# Designing a minibinder against Helicobacter ribosome-binding factor A

Target sequence: MNAHKERLESNLLELLQEALASLNDSELNSLSVTKVECSKGKHHAYVFVLSSDHKILSKLKKAEGLIRQFVLQASGWFKCPKLSFVSDNSLEKQLRLDAIFNEIAKGKDND

Starting binder: SEEVERKLREAAEEAERVLRRRGLSARIEARPSRLPGMYRIPLEVETPAGRVEGRLYVLPNKEVRQQGYLNPLIFKPIAREVSRIVRRALQ

Modelled complex:
Amino acid sequence: MNAHKERLESNLLELLQEALASLNDSELNSLSVTKVECSKGKHHAYVFVLSSDHKILSKLKKAEGLIRQFVLQASGWFKCPKLSFVSDNSLEKQLRLDAIFNEIAKGKDND
Amino acid sequence: SEEVERKLREAAEEAERVLRRRGLSARIEARPSRLPGMYRIPLEVETPAGRVEGRLYVLPNKEVRQQGYLNPLIFKPIAREVSRIVRRALQ
């Protein structure tokens, strides 16, 4: 379920954070990777980043080969999954929930 | 190297002192990273605007990078100050 997948995701997360920090591109080397979700076959991973800028995501896609190379070199792994970079909107959702909660607390209790 | 690691530990302690003088409770610890010659410096800071979390990375060429994970907009100016301390220590 389970322990193997979670270990891979955790290890890949840390390696990707370091790989991004190693890039020379200042728009990419300050990006935060918050989550990795691997497929069951472990051939593919979704990589969640704290940016909603589609230009940044496009740059990451173009840099995938370089990023995977860093992961292999740093890990010594035989393979690195193909990476799909997606926006992590959890901060935006959290801020929206806080705003809604604040309005409820100021207004009527039961609506 | 051991020399760089020692300098970074001293810089982390200095950064904690600098932030504490500004009323910010901080935990800052330098550790080797997975990539050879690279170091990571997790930052955990309590501020009046909330808890802030992120990391600095020190590259083999001694460049410093920053990544904010919790409250990244507040993290950025704090990370900039800690980065200055780190870079000075590595000179």

All structures and binding outcomes here are computational predictions, and none has been measured.

## The binder's loop and strands

Problem 1. Binder loop residue Leu35 packs on target Ala74 and makes a backbone hydrogen bond to target Glu18. What does p.Leu35Phe do?

Solution. The predicted effect is positive, and this design becomes the baseline. Phe35 keeps both contacts and also reaches target Phe70 and Gln73, probably because the larger ring covers more helical surface. Elsewhere, binder Leu59 meets target Ser22, and binder Tyr69 hydrogen-bonds to target Gln17.

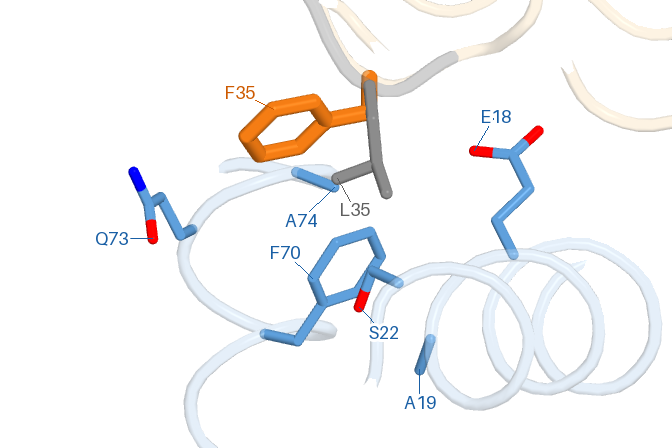
The p.Leu35Phe mutation near target Glu18, Phe70, Gln73 and Ala74, with the old side chain gray, the new one orange and target residues blue. Each close-up shows one of several predicted models, with close polar atoms joined by dashes; a bond that most other predictions lack is treated as absent in the text.

Problem 2. On the binder's third strand, Tyr57 rests against target Gln17, Glu18 and Ala21. On the fourth, Gln67 hydrogen-bonds to the backbone of target Gln17 and Leu31 and touches Ser30 and Leu31. How does p.Tyr57Glu + p.Gln67Ser fare?

Solution. The predicted effect is strongly negative, and no reliable complex emerges. Glutamate may be repelled by target Glu18, and serine may be too short to reach the backbone, but their contributions cannot be separated.

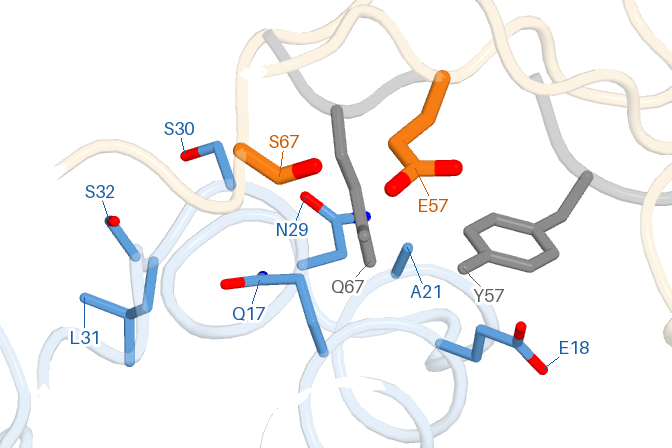
The p.Tyr57Glu + p.Gln67Ser mutations beside target Gln17, Glu18, Ala21, Ser30 and Leu31.

Problem 3. Binder Arg65, on the fourth strand, hydrogen-bonds to the backbone of target Ala21 and Leu23 and lies against Ala21 and Asn29. What follows from p.Arg65Ala?

Solution. The predicted effect is negative. Ala65 touches only target Asn29, and losing the backbone bonds is the likely cost. The binder's loop contacts also shift: Arg34 trades its bond to target Asn11 for a salt bridge with Glu18, Phe35 leaves target Gln73 and Ala74, and Met38 meets target Ala21 and Ser22.

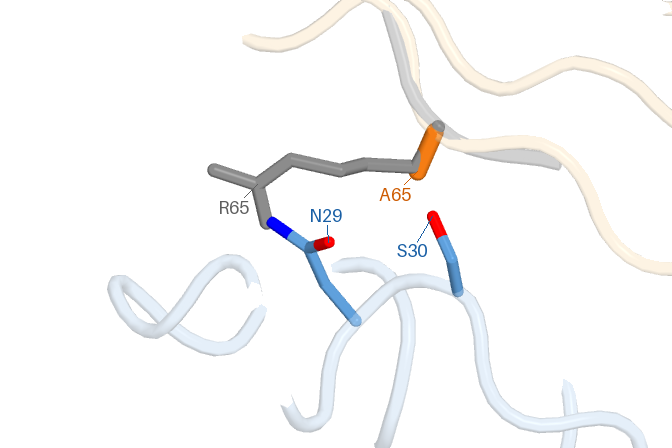
The p.Arg65Ala mutation near target Asn29 and Ser30, with the old binder overlaid on the new pose.

Problem 4. Binder loop residue Arg34 forms a salt bridge with target Glu14, hydrogen-bonds to Asn11, packs on Asn11 and Leu15, and bonds to Glu18 through its backbone. What happens with p.Arg34Pro?

Solution. Here the predicted effect is strongly negative, with no dependable placement of the binder. Proline lacks both the charge and the backbone NH, so it probably cannot sustain these polar contacts, and it may distort the loop.

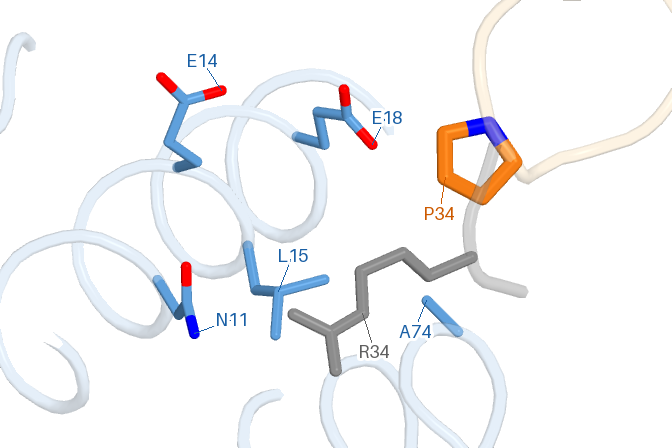
The p.Arg34Pro mutation beside target Asn11, Glu14, Leu15 and Glu18.

## Strand contacts across the target surface

Problem 5. Gly68, on the binder's fourth strand, makes a backbone hydrogen bond to target Ser32. How does p.Gly68Asn compare with the baseline?

Solution. Its predicted effect is strongly negative. Asn68 keeps the bond, so the contacts do not explain the result. The site may need glycine's small size or backbone freedom.

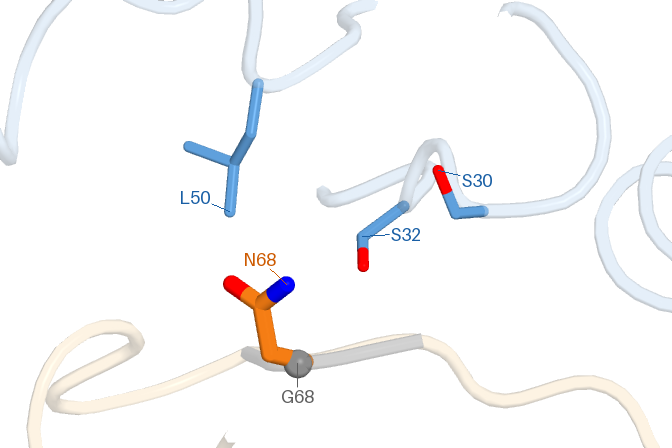
The p.Gly68Asn mutation near target Ser30, Ser32 and Leu50.

Problem 6. Arg40, on the binder's second strand, forms a salt bridge with target Glu14. What is the effect of p.Arg40Tyr?

Solution. The mutation has a negative predicted effect. Tyr40 finds no lasting contact, and binder Arg55 turns from target Gln17 to pair with Glu14. Binder Phe35 loses its backbone bond to target Glu18, and binder Leu59 leaves target Ser22. A neutral ring seems a poor substitute for a positive charge facing this acidic patch.

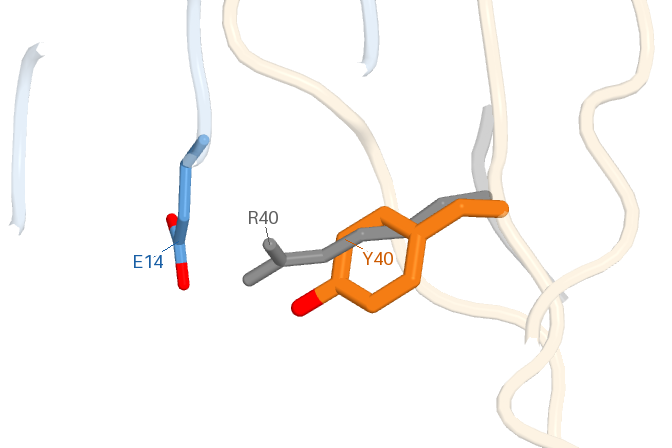
The p.Arg40Tyr mutation beside target Glu14.

Problem 7. Binder Tyr69, on the fourth strand, hydrogen-bonds to target Gln17 and packs on Gln17 and Ser32. Glu81, in the binder's second helix, has no consistent target contact. What does p.Tyr69Phe + p.Glu81Asp do?

Solution. The predicted effect is positive, and both mutations join the baseline. Phe69 keeps the packing without the hydrogen bond, while Asp81 also makes no lasting contact. The contacts do not account for the gain, and neither mutation can be credited alone.

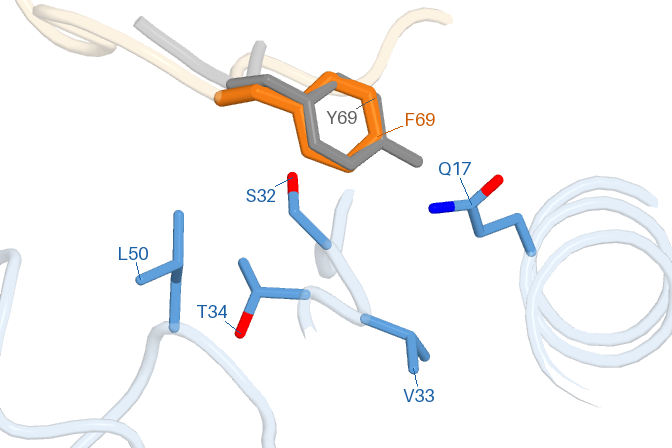
The p.Tyr69Phe mutation near target Gln17, Ser32 and Thr34.

Problem 8. Binder Gln66, on the fourth strand, only grazes target Asn29 and Ser30. What comes of p.Gln66Ser?

Solution. The predicted effect is neutral, and the baseline stays. Ser66 brushes the same residues, suggesting that this side chain contributes little.

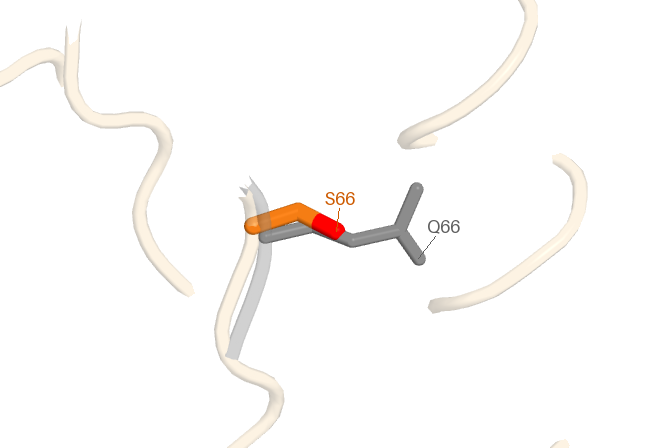
The p.Gln66Ser mutation, with no target residue close enough to be drawn.

Problem 9. Binder Arg65 bonds to the backbone of target Ala21 and Leu23 and packs on Ala21 and Asn29. How does p.Arg65Gln fare?

Solution. A strongly negative effect is predicted. Gln65 preserves the packing but neither bond. Binder Ser33 and Phe35 also lose their bonds to target Glu18, and binder Leu59 leaves target Ser22. As with alanine, arginine's reach and hydrogen-bond donors appear to be missed.

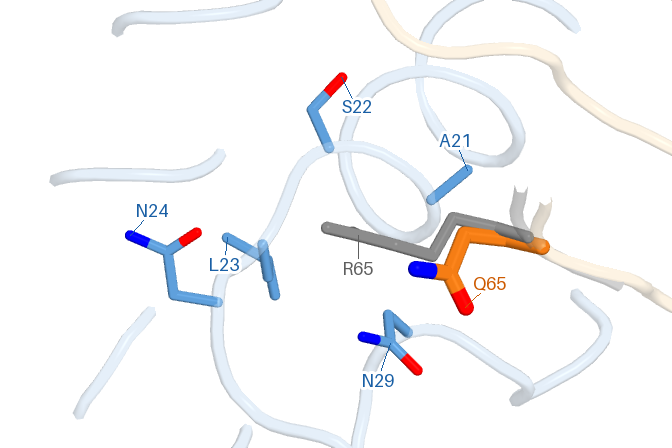
The p.Arg65Gln mutation beside target Ala21, Leu23 and Asn29.

## The binder loop around target Glu18

Problem 10. In the binder's loop, Ser33 hydrogen-bonds to target Glu18, and Met38 packs against the same residue. What happens with p.Ser33Tyr + p.Met38Arg?

Solution. The predicted effect is strongly negative, and the complex cannot be modelled with confidence. Although arginine could in principle pair with glutamate, the bulkier side chains may crowd the site. Either mutation, or both, could be responsible.

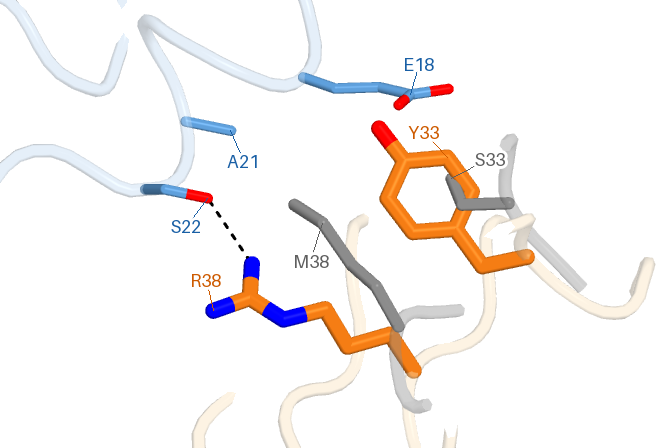
The p.Ser33Tyr + p.Met38Arg mutations near target Glu18, Ala21 and Ser22.

Problem 11. Binder Met38 lies against target Glu18. What does p.Met38Phe do?

Solution. For this mutation the predicted effect is strongly negative. Phe38 touches target Glu18 and Ser22, but binder Arg34 loses its salt bridge with target Glu14, its packing on Leu15 and its backbone bond to Glu18. The rigid ring may displace a loop that flexible methionine accommodates.

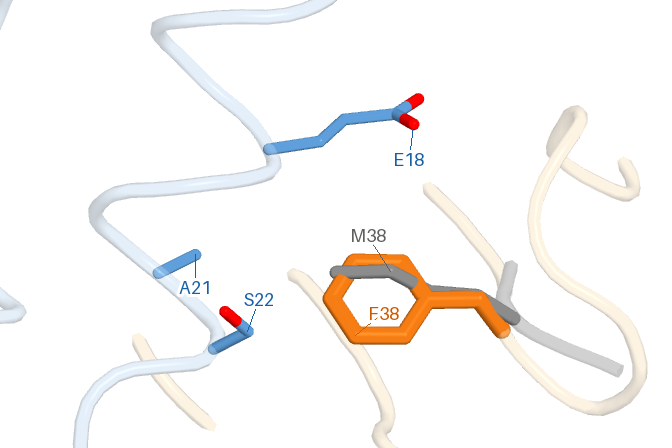
The p.Met38Phe mutation beside target Glu18, Ala21 and Ser22.

Problem 12. Binder Arg34 bonds to target Asn11, Glu14 and Glu18 and packs on Leu15 and Glu18. Binder Arg65 bonds to the backbone of target Ala21 and Leu23 and packs on Ala21 and Asn29. What follows from p.Arg34Gln + p.Arg65Ile?

Solution. Together they have a strongly negative predicted effect. Gln34 retains only the Leu15 packing and its backbone bond to Glu18, and Ile65 retains only packing. Binder Ser33 and Phe35 lose their bonds to target Glu18, despite new contacts from binder Phe35 and Arg40. Losing the arginines' polar bonds is the likely cause, though the share of each is unknown.

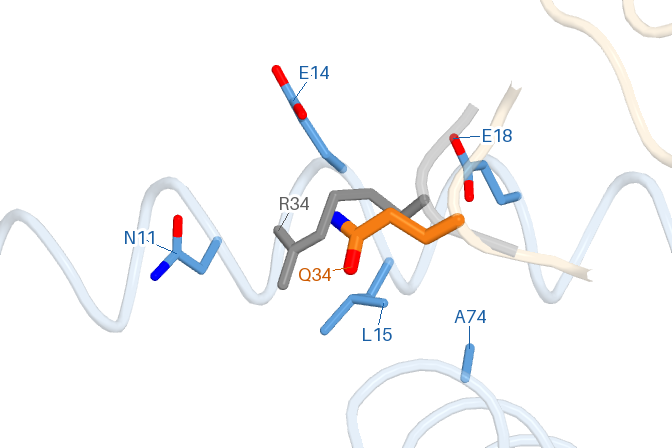
The p.Arg34Gln mutation near target Asn11, Glu14, Leu15 and Glu18.

Problem 13. Binder loop residue Pro36 has no consistent contact with the target. How does p.Pro36Thr compare?

Solution. The predicted effect is positive, and the mutation enters the baseline. Thr36 hydrogen-bonds to target Glu18 and packs on Phe70. Binder Phe35 now rests on target Asn11, Glu14 and Leu15. Binder Arg34 leaves target Leu15, and both it and Phe35 give up their backbone bonds to target Glu18. Threonine supplies donors that proline lacks and probably lets the loop settle differently.

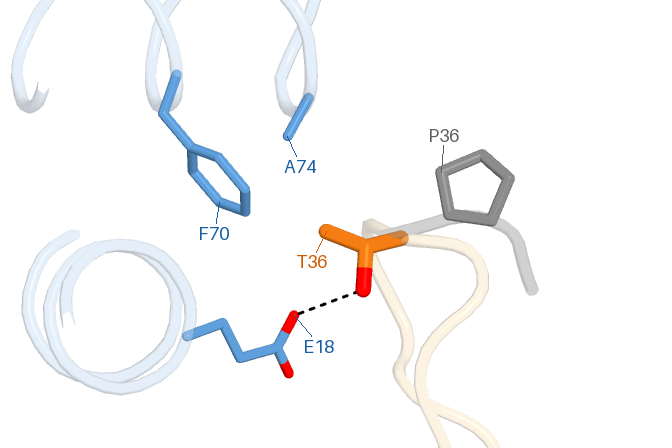
The p.Pro36Thr mutation beside target Glu18, Phe70 and Ala74.

## The fourth strand and the aromatic contacts

Problem 14. Binder Gln66 makes only glancing contact with target Asn29 and Ser30. What is the effect of p.Gln66Arg?

Solution. The predicted effect is neutral, leaving the baseline unchanged. Arg66 is just as marginal, so neither length nor charge seems to matter much here.

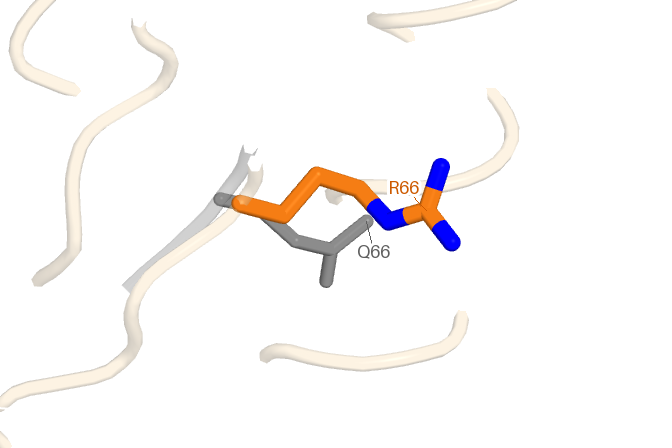
The p.Gln66Arg mutation, with no target residue near enough to appear.

Problem 15. Binder Phe69 packs on target Gln17 and Ser32. What happens with p.Phe69Glu?

Solution. With a neutral predicted effect, the mutation is not kept. Glu69 hydrogen-bonds to target Ser32, binder Arg55 moves its bond from target Gln17 to Ser32, and binder Tyr57 picks up packing on target Gln17. These contacts may offset the loss of the ring.

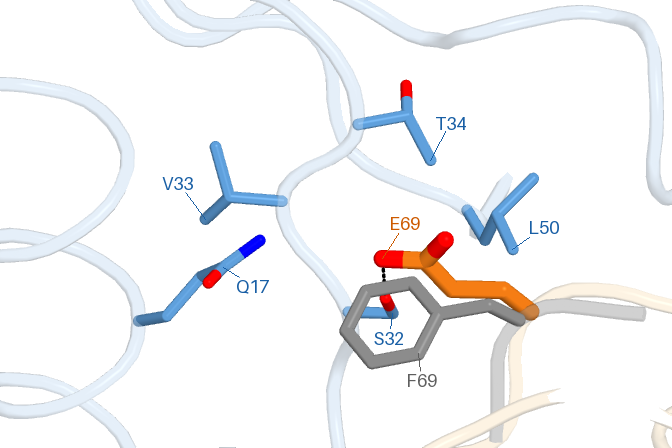
The p.Phe69Glu mutation near target Gln17, Ser32 and Thr34.

Problem 16. Binder Phe69 again starts against target Gln17 and Ser32. What does the reversion p.Phe69Tyr do?

Solution. The effect is predicted to be neutral, so Phe69 stays. Tyr69 hydrogen-bonds to target Gln17 and packs on Ser32 and Thr34. The hydroxyl appears to matter little in this baseline, a further reason not to credit its removal alone for the gain in trial 7.

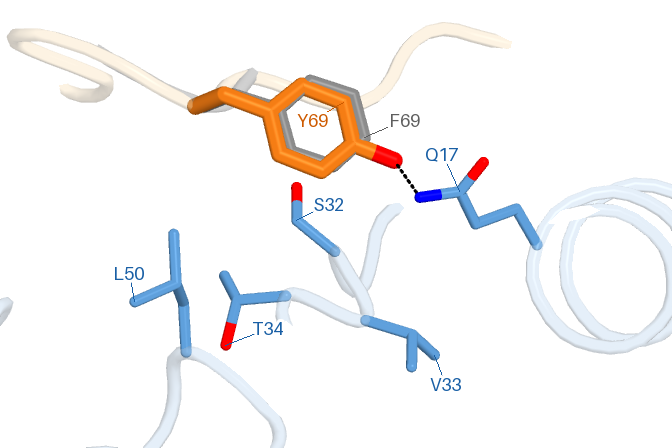
The p.Phe69Tyr mutation beside target Gln17, Ser32 and Thr34.

Problem 17. Binder Phe35 packs on target Asn11, Glu14 and Leu15. How does p.Phe35Tyr fare?

Solution. The predicted effect is neutral, and the baseline stands. Tyr35 hydrogen-bonds to target Asn11 and packs on Glu14, Leu15 and Ala74. The ring probably does the useful work, with the new bond perhaps just repaying the hydroxyl's lost contact with water.

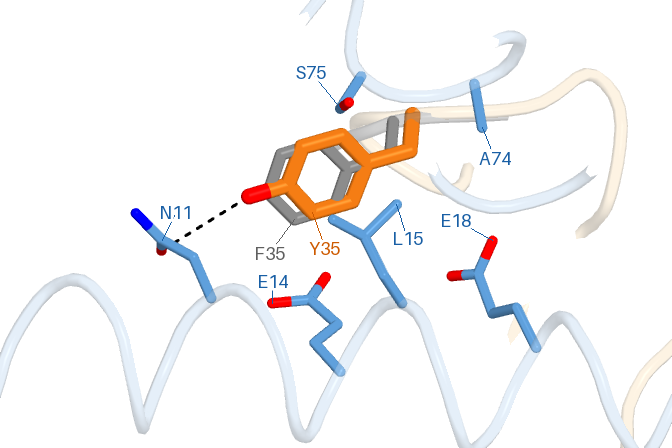
The p.Phe35Tyr mutation near target Asn11, Glu14, Leu15 and Ala74.

## What this target wants from a binder

The best design comes from trial 13 and carries p.Leu35Phe + p.Pro36Thr + p.Tyr69Phe + p.Glu81Asp. Its interface is modelled with confidence, and the predicted effect relative to the start is strongly positive.

Final binder: SEEVERKLREAAEEAERVLRRRGLSARIEARPSRFTGMYRIPLEVETPAGRVEGRLYVLPNKEVRQQGFLNPLIFKPIARDVSRIVRRALQ

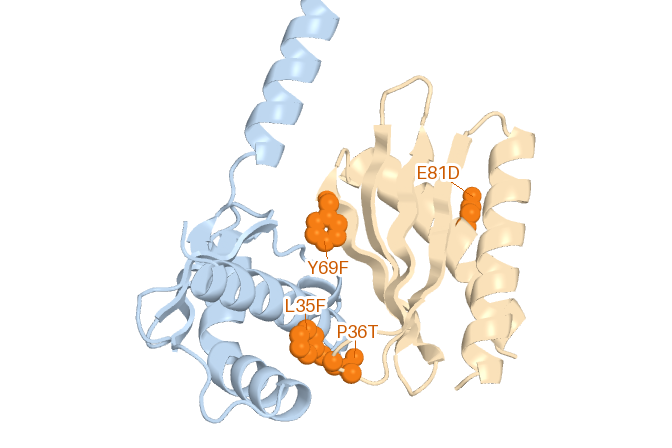
The whole final complex, with the target pale blue, the binder pale orange and side chains that differ from the start as orange spheres.

The predictions favor a binder loop that meets the target's acidic helical face with positive charge and hydrogen-bond donors. Binder Arg34 pairs with target Glu14, while binder Ser33, Thr36 and the nearby strand residue Arg40 engage target Glu18 in the final model. They also favor phenylalanine or tyrosine at binder position 35, against target Leu15, and flexible methionine at 38.

Along the binder's strands, the predictions favor Arg65, which reaches the target backbone at Ala21, and glycine at 68, beside target Ser32. Binder Tyr57 and Gln67 look worth keeping, although they are tested only together. Binder positions 66 and 69 tolerate varied side chains, and the role of Asp81 remains unresolved.

The changes to avoid, according to the predictions, are replacing the binder's arginines at 34, 40 or 65 with neutral residues, putting a rigid ring at 38 and adding a side chain at 68.